Side-chain changes in a minibinder for a universal stress protein

The target, a universal stress protein from Actinomycetes, has the sequence: MTVAVAHHASGASAYVMEAAVDEAARRDTTLVVINVVTTKDLDTEEALRSGIGGLVEQAAAARGVDGVGWEVVIATSEDATIDDTATAILDAAEAAGAQMLVIGARRRSRVGKAFLGSVTQELLLDSSVPVLVVKDPVSA

The starting design, a 71-residue minibinder, has the sequence: GSEEELIDLIDRFFERLEDADEDELEKEMELFAKELKEKGLEDWAEIEYDDDGVRLRINNDKIELYFIFFQ

This is the structural model for those sequences.
Amino acid sequence: MTVAVAHHASGASAYVMEAAVDEAARRDTTLVVINVVTTKDLDTEEALRSGIGGLVEQAAAARGVDGVGWEVVIATSEDATIDDTATAILDAAEAAGAQMLVIGARRRSRVGKAFLGSVTQELLLDSSVPVLVVKDPVSA
Amino acid sequence: GSEEELIDLIDRFFERLEDADEDELEKEMELFAKELKEKGLEDWAEIEYDDDGVRLRINNDKIELYFIFFQ
Repeated sequence: MTVAVAHHASGASAYVMEAAVDEAARRDTTLVVINVVTTKDLDTEEALRSGIGGLVEQAAAARGVDGVGWEVVIATSEDATIDDTATAILDAAEAAGAQMLVIGARRRSRVGKAFLGSVTQELLLDSSVPVLVVKDPVSA
Repeated sequence: GSEEELIDLIDRFFERLEDADEDELEKEMELFAKELKEKGLEDWAEIEYDDDGVRLRINNDKIELYFIFFQ
């Protein structure tokens, strides 16, 4: 059993990662960081794993958490469509035996009609495990 | 379905909080929990406070919203 967190390439919020580390620690389980890439980006996989590892270690330090095991899973979305991206995240979470999926709330869409990103909404609709949605502080 | 309606309400709730200050967050969360109950989308919602923020657990703990204060 694990706690999964979805990390997107435009930079995961430090608060989302900190919440995910706390959840894994509270549950005495492994944190699995799911990063979705397109097939075009696979050449950078080692750099992605190293960068994500740094973010996890920074979050653990910020929370005063020792000893949380973590892994990085690079999941592939062929066309980066909403459905492909959400499916890749959910499939990776299931394969990792996740008991919870942690995600961030997206900033308002360009058109101003949806605050939660379309992938976030799809994860809430389709997840078979509890979803923790983390909203960053206002004006942080 | 009722799940889509809940997600739409969550989306609008997050939009309201983007413009609300920290002092109004607790009030807004209580009003949201009441709105869900009045619409029959959740029999209850649990609000839990910690040093870093506030959590709202809804939909039989299938959805948890966590709002972080600046510390």

The site centres on the target strand from Val131 to Lys135, which pairs with the binder's third strand through backbone hydrogen bonds. The binder's first helix lies across the target's Ala114–Leu116 loop and the helix bearing Gln121, Leu124 and Leu125. All structures and binding outcomes here are computed predictions, and none has been measured. Each candidate changes binder residues in the incumbent, the best design so far, and is compared with it.

(1) The first candidate changes phenylalanine 14 to aspartate, leucine 17 to isoleucine and lysine 62 to glycine. Phe14 nestles among the target's Ala105, Phe115, Leu116, Val133 and Lys135, Leu17 grazes its Val138, and Lys62 pairs with its Val131 backbone. The result is a large predicted loss. Asp14 forms a salt bridge with Lys135, but the ring's packing and the backbone bond at 62 disappear. A carboxylate probably suits this largely hydrophobic pocket poorly.

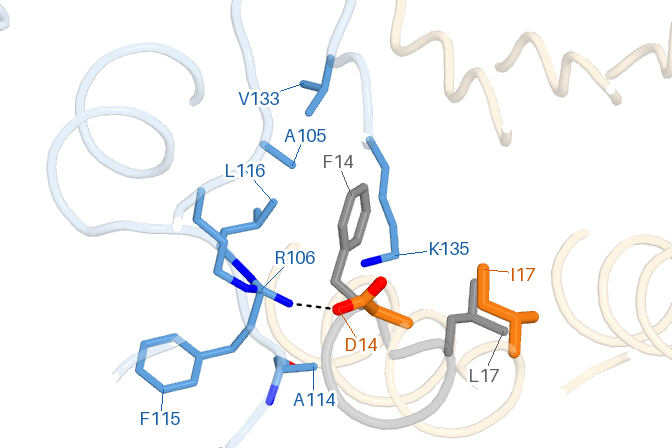
Phenylalanine 14 to aspartate and leucine 17 to isoleucine near the target's Phe115, Leu116 and Lys135, with old side chains gray, new ones orange and target residues blue. Each close-up shows one of several predicted models, with close polar atoms joined by dashes; the description keeps to bonds found in a majority of the models.

(2) Changing arginine 55 to leucine and lysine 62 to tryptophan alters a salt-bridge partner of the target's Glu23 and the residue paired with its Val131. This candidate ranks far lower, and no reliable pose emerges. The missing charge or the bulky indole could be responsible.

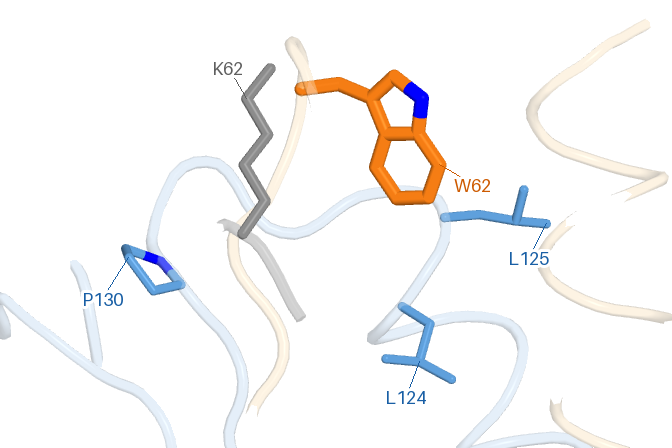
Lysine 62 to tryptophan, superposed on the earlier pose, near the target's Leu124, Leu125 and Pro130.

(3) Isoleucine 63 to lysine alone changes a third-strand residue resting on the target's Leu124. The candidate is far inferior by the score. Lys63 hydrogen-bonds to the backbone of Leu124 and Leu125, while the binder shifts and its Lys62 unpairs from Val131. Isoleucine's branched, nonpolar shape seems to hold the strand in position.

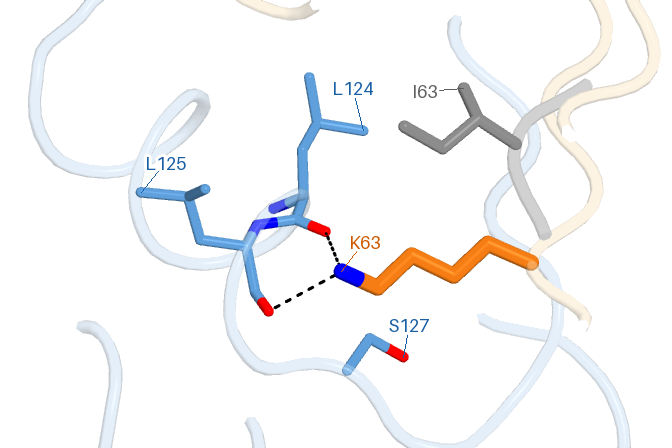
Isoleucine 63 to lysine beside the target's Leu124, Leu125 and Ser127, with the old binder superposed on the new pose.

(4) Glutamate 15 to glutamine neutralises a helix residue that just brushes the target's Phe115. The ranking is essentially unchanged, and the incumbent stays. Gln15 lies against Phe115 and hydrogen-bonds to the target's Lys113 backbone, but these peripheral contacts apparently add little.

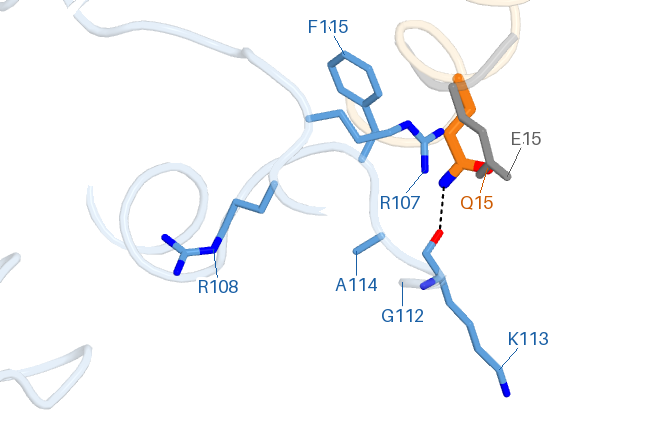
Glutamate 15 to glutamine near the target's Lys113 and Phe115.

(5) This candidate changes isoleucine 7 to serine, aspartate 11 to lysine and phenylalanine 69 to threonine. Ile7 covers the target's Gln121, Leu124 and Leu125, Asp11 hydrogen-bonds to the backbone of its Phe115 and Leu116, and Phe69 skims its Pro137. A large predicted loss follows, with no dependable pose. Serine offers little hydrophobic surface and lysine cannot accept backbone amide hydrogens, so the helix plausibly loses its footing.

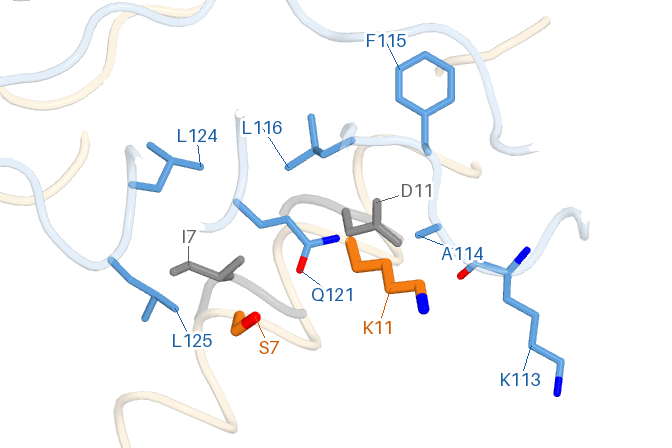
Aspartate 11 to lysine and isoleucine 7 to serine, superposed on the earlier pose, near the target's Phe115, Leu116 and Leu124.

(6) Isoleucine 63 to threonine, phenylalanine 67 to leucine and phenylalanine 69 to methionine replace residues touching the target's Leu124, Lys135 and, lightly, Pro137. The candidate ranks lower. The new side chains make only glancing contacts, the pose moves, and the binder's Tyr66 loses its backbone bond to Lys135. Smaller side chains may support the strand less well.

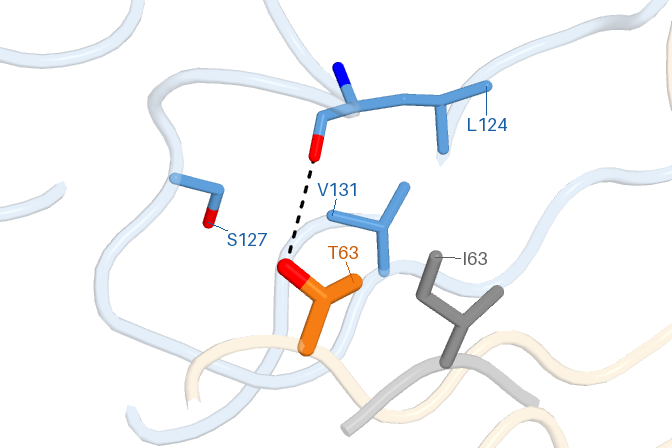
Isoleucine 63 to threonine near the target's Leu124 and Val131, with the old binder superposed on the new pose.

(7) The next changes are aspartate 61 to glutamine and glutamate 64 to alanine. Asp61 grazes the target's Pro130, while Glu64 pairs with its Val131 and Val133 and covers Leu132, close to the like-charged Glu23. By the score, the candidate is far inferior. Ala64 contacts Pro130 instead of Leu132 and keeps only the Val131 pairing, and the binder's Ile68 unpairs from Lys135. Alanine, a poor strand former, may be too small here.

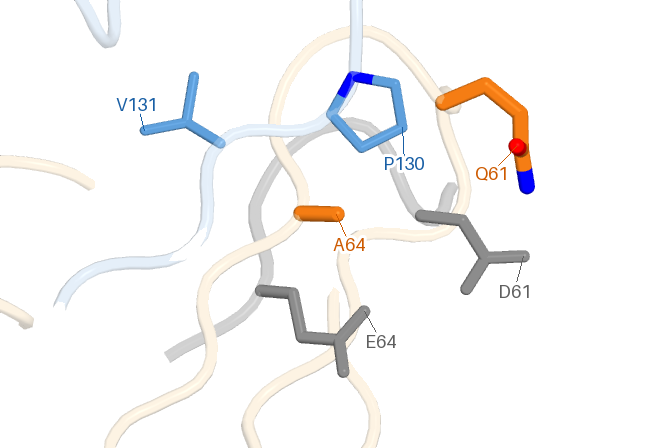
Glutamate 64 to alanine and aspartate 61 to glutamine near the target's Pro130 and Val131, with the old binder superposed on the new pose.

(8) This candidate changes isoleucine 7 to valine, glutamate 64 to isoleucine and phenylalanine 70 to tyrosine. Ile7 meets the target's Gln121, Leu124 and Leu125, Glu64 covers its Leu132, and Phe70 lightly touches its Tyr15 and Pro137. A large predicted gain makes this the incumbent. Val7 preserves the helix contacts, and Tyr70 settles more firmly on Tyr15 and Pro137. Ile64 keeps the pairing and Leu132 contact without a negative charge near the target's Glu23. A strand-favoring hydrophobic residue plausibly helps there, although no change is tested alone.

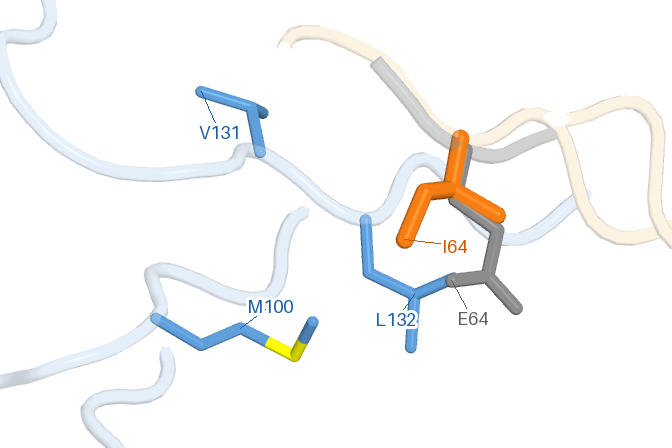
Glutamate 64 to isoleucine beside the target's Met100, Val131 and Leu132.

(9) Valine 7 to lysine, leucine 65 to valine and tyrosine 66 to tryptophan follow. Val7 lies on the target's Leu124 and Leu125, Leu65 on its Val133, and Tyr66 on its Ala19 and Val134. The candidate ranks far lower. Lys7 forms a salt bridge with the target's Glu122, but Trp66 pairs with Val131 and Val133 rather than Val133 and Lys135. The strand has slipped register, perhaps because the resized side chains no longer fit.

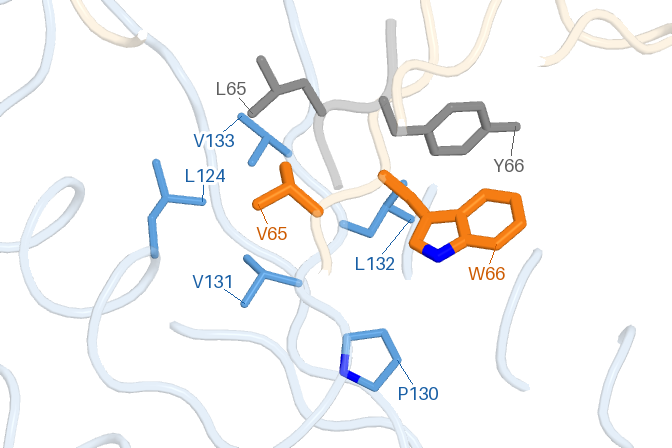
Tyrosine 66 to tryptophan and leucine 65 to valine near the target's Leu124 and Pro130–Val133, with the old binder superposed on the new pose.

(10) Here the changes are valine 7 to methionine, aspartate 11 to serine and glutamate 18 to arginine. Val7 contacts the target's Leu124 and Leu125, Asp11 its loop backbone, and Glu18 its Arg107 through a salt bridge. The predicted loss is large, and the binder's placement is uncertain. Arg18 would face a like charge, and Ser11 may hold the loop less well than a carboxylate.

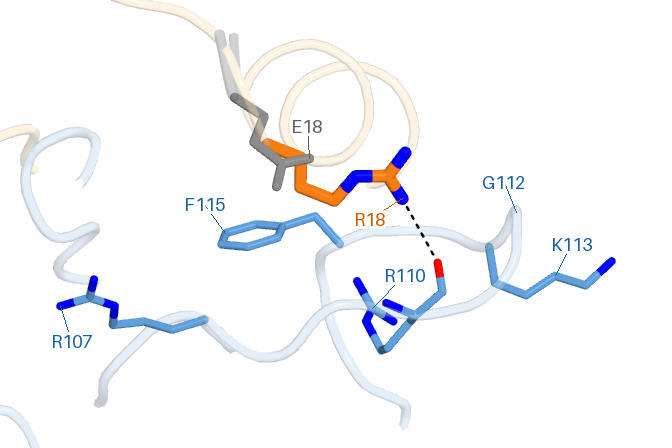
Glutamate 18 to arginine near the target's Arg107, Arg110 and Phe115.

(11) Aspartate 50 to leucine accompanies isoleucine 63 to lysine. Asp50 has no persistent target contact, and Ile63 rests on the target's Leu124. The pair is far inferior by the score. Leu50 stays clear of the target, while Lys63 bonds to the backbone of its Leu124, Leu125 and Ser127. The pose shifts as in candidate 3, implicating the lysine.

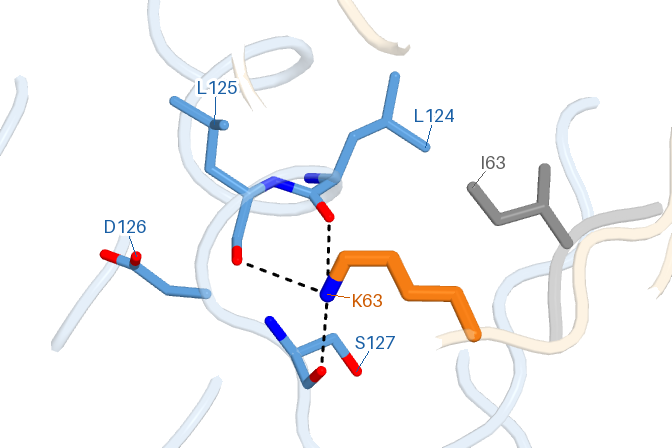
Isoleucine 63 to lysine beside the target's Leu124–Ser127, with the old binder superposed on the new pose.

(12) Phenylalanine 14 to histidine, glutamate 18 to leucine and arginine 55 to methionine alter the pocket-filling ring and the partners of the target's Arg107 and Glu23. The candidate ranks far lower and yields no trustworthy pose. A more polar ring and the removal of salt-bridging charges may each contribute.

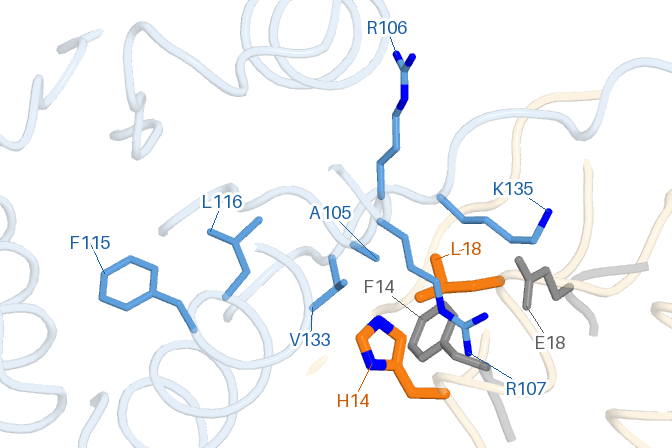
Phenylalanine 14 to histidine and glutamate 18 to leucine near the target's Arg107, Phe115 and Leu116.

(13) This candidate changes phenylalanine 14 to glutamate, glutamate 15 to isoleucine and alanine 20 to isoleucine. Phe14 fills the pocket, while Glu15 and Ala20 graze the target's Phe115 and Val138, respectively. A large predicted loss results. The isoleucines remain marginal, and Glu14 retains only the target's Leu116. As in candidate 1, the binder's Asp11 loses its bond to Phe115, suggesting that the ring also steadies this loop.

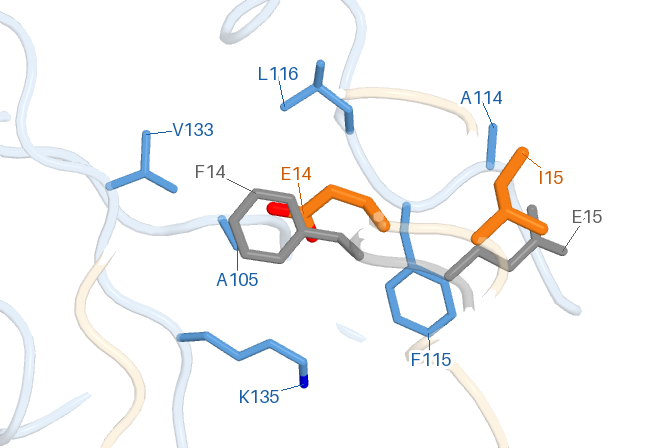
Phenylalanine 14 to glutamate and glutamate 15 to isoleucine near the target's Phe115, Leu116 and Val133.

(14) Aspartate 50 to leucine is now combined with aspartate 52 to threonine. Asp50 lacks a lasting target contact, whereas Asp52 forms a salt bridge with the target's Arg63 but lies near its Asp22. The candidate is superior by the score and becomes the incumbent. Leu50 makes no steady contact, and Thr52 merely brushes Arg63. Relief of repulsion from Asp22 may outweigh the lost bridge, but the contacts leave the cause unsettled.

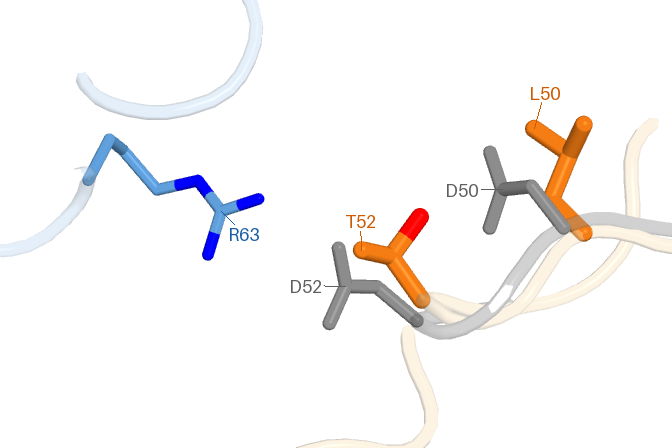
Aspartate 52 to threonine and aspartate 50 to leucine, with the target's Arg63.

(15) Glutamate 3 to lysine reverses the charge of a helix residue in faint contact with the target's Leu125. This candidate ranks higher and is carried forward. Lys3 lies against Leu125 and hydrogen-bonds to the backbone of Leu124 and Leu125. Its amine probably satisfies carbonyls exposed at the end of the target helix, which glutamate cannot do.

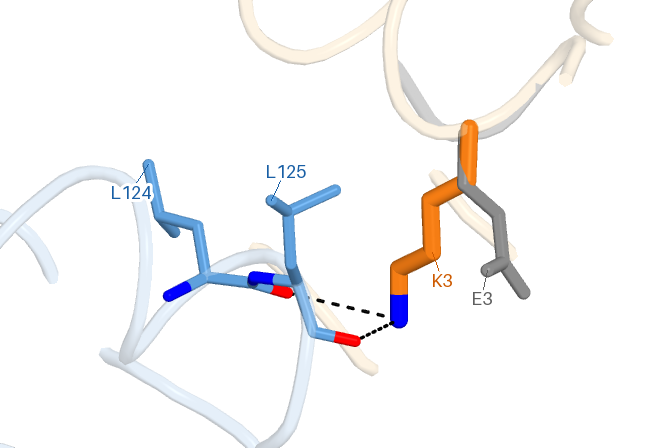
Glutamate 3 to lysine beside the target's Leu124 and Leu125.

(16) The changes are lysine 62 to arginine and tyrosine 70 to methionine. Lys62 pairs with the target's Val131, while Tyr70 now contacts its Tyr15 and Arg63 and hydrogen-bonds to its Glu18. The outcome is a predicted loss. Arg62 keeps the pairing and adds bonds to the target's Ser127 and Ser128 backbone, but Met70 rests only on Pro137. The missing ring and hydroxyl are the likelier cause.

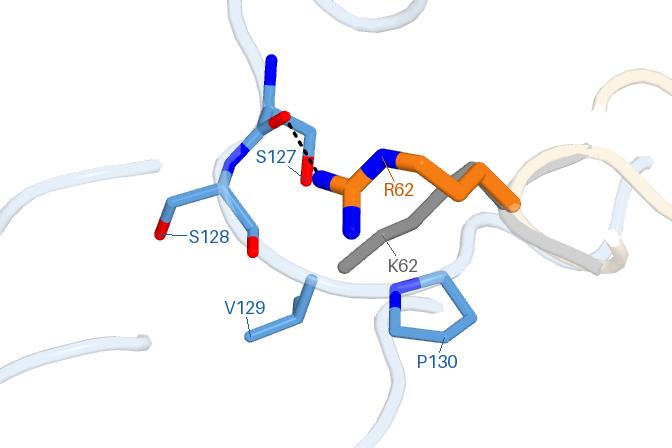
Lysine 62 to arginine near the target's Ser127–Pro130.

(17) Glutamate 18 to aspartate and phenylalanine 67 to leucine shrink residues that contact the target's Arg107, Phe115 and Lys135. The candidate is inferior by the score. Asp18 bridges to Arg107 and Lys135 but loses the backbone bond to the latter, and Leu67 still touches Lys135. The binder's Tyr66 and Tyr70 lose some packing, so the shorter side chains may loosen the surrounding fit.

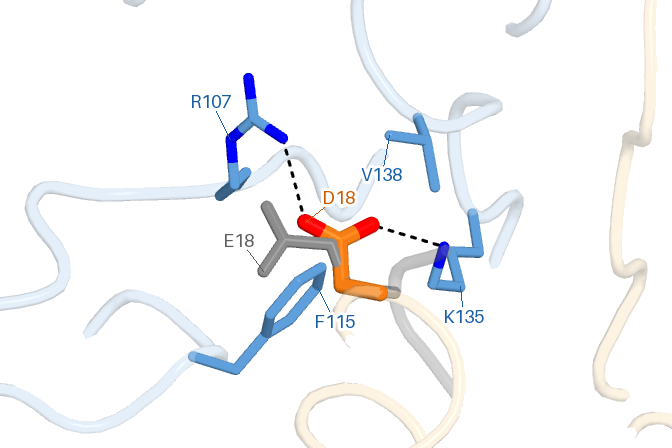
Glutamate 18 to aspartate near the target's Arg107, Phe115 and Lys135.

(18) This candidate changes isoleucine 63 to leucine, tyrosine 66 to leucine and phenylalanine 67 to valine. Ile63 meets the target's Leu124, Tyr66 its Ala19, Leu132 and Val134, and Phe67 its Lys135. It ranks far lower. Leu66 keeps the backbone pairing but covers only Val134, while Leu63 and Val67 scarcely reach the target. Hydrophobicity seems insufficient without matching size and shape.

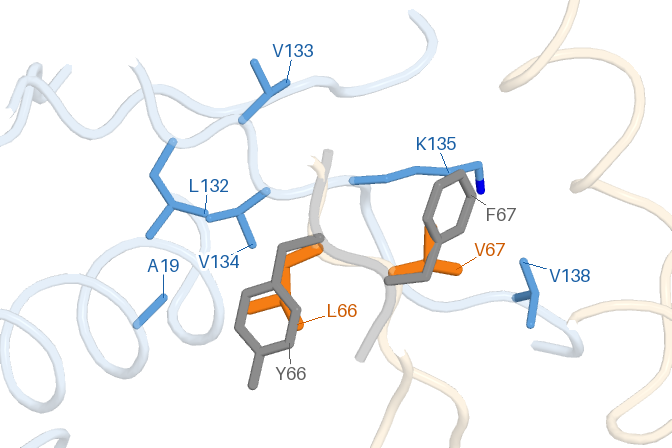
Tyrosine 66 to leucine and phenylalanine 67 to valine near the target's Ala19 and Leu132–Lys135.

The best design is candidate 15, which ranks far higher than the start and has a confidently predicted interface. It carries Lys3, Val7, Leu50, Thr52, Ile64 and Tyr70, and its sequence is: GSKEELVDLIDRFFERLEDADEDELEKEMELFAKELKEKGLEDWAEIEYLDTGVRLRINNDKIILYFIFYQ

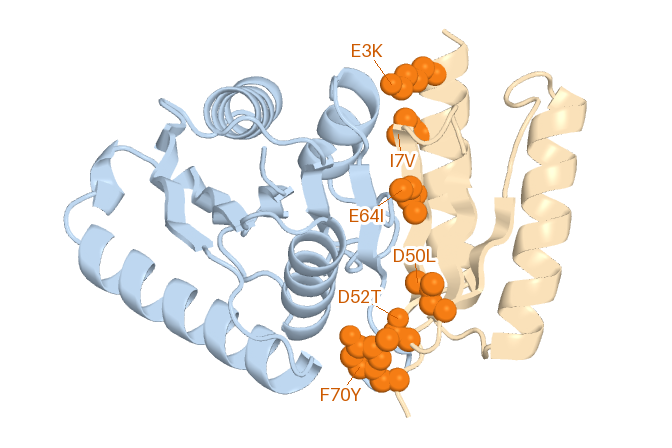
The final complex, with the target pale blue, the binder pale orange and side chains differing from the start as orange spheres.

The predictions favor a binder strand paired in register with the target's Val131–Lys135. Along it they favor isoleucine at binder positions 63 and 64, against the target's Leu124 and Leu132, together with Leu65, Ile68 and aromatic rings at 66 and 67, followed by Tyr70. In the binder's helix they favor lysine at 3, a branched hydrophobic residue at 7, aspartate at 11 for the target's loop backbone and phenylalanine at 14 for the pocket. The binder's Glu18 and Arg55 complement the target's Arg107 and Glu23. Most of these preferences are inferred from grouped changes, and only Lys3 and Ile63 rest on single ones.

The predictions disfavor acidic binder residues facing the target's Asp22 and Glu23, charge at binder positions 14 or 63, and smaller replacements for the strand's rings. New hydrogen bonds and salt bridges are not expected to compensate for lost packing or a displaced strand.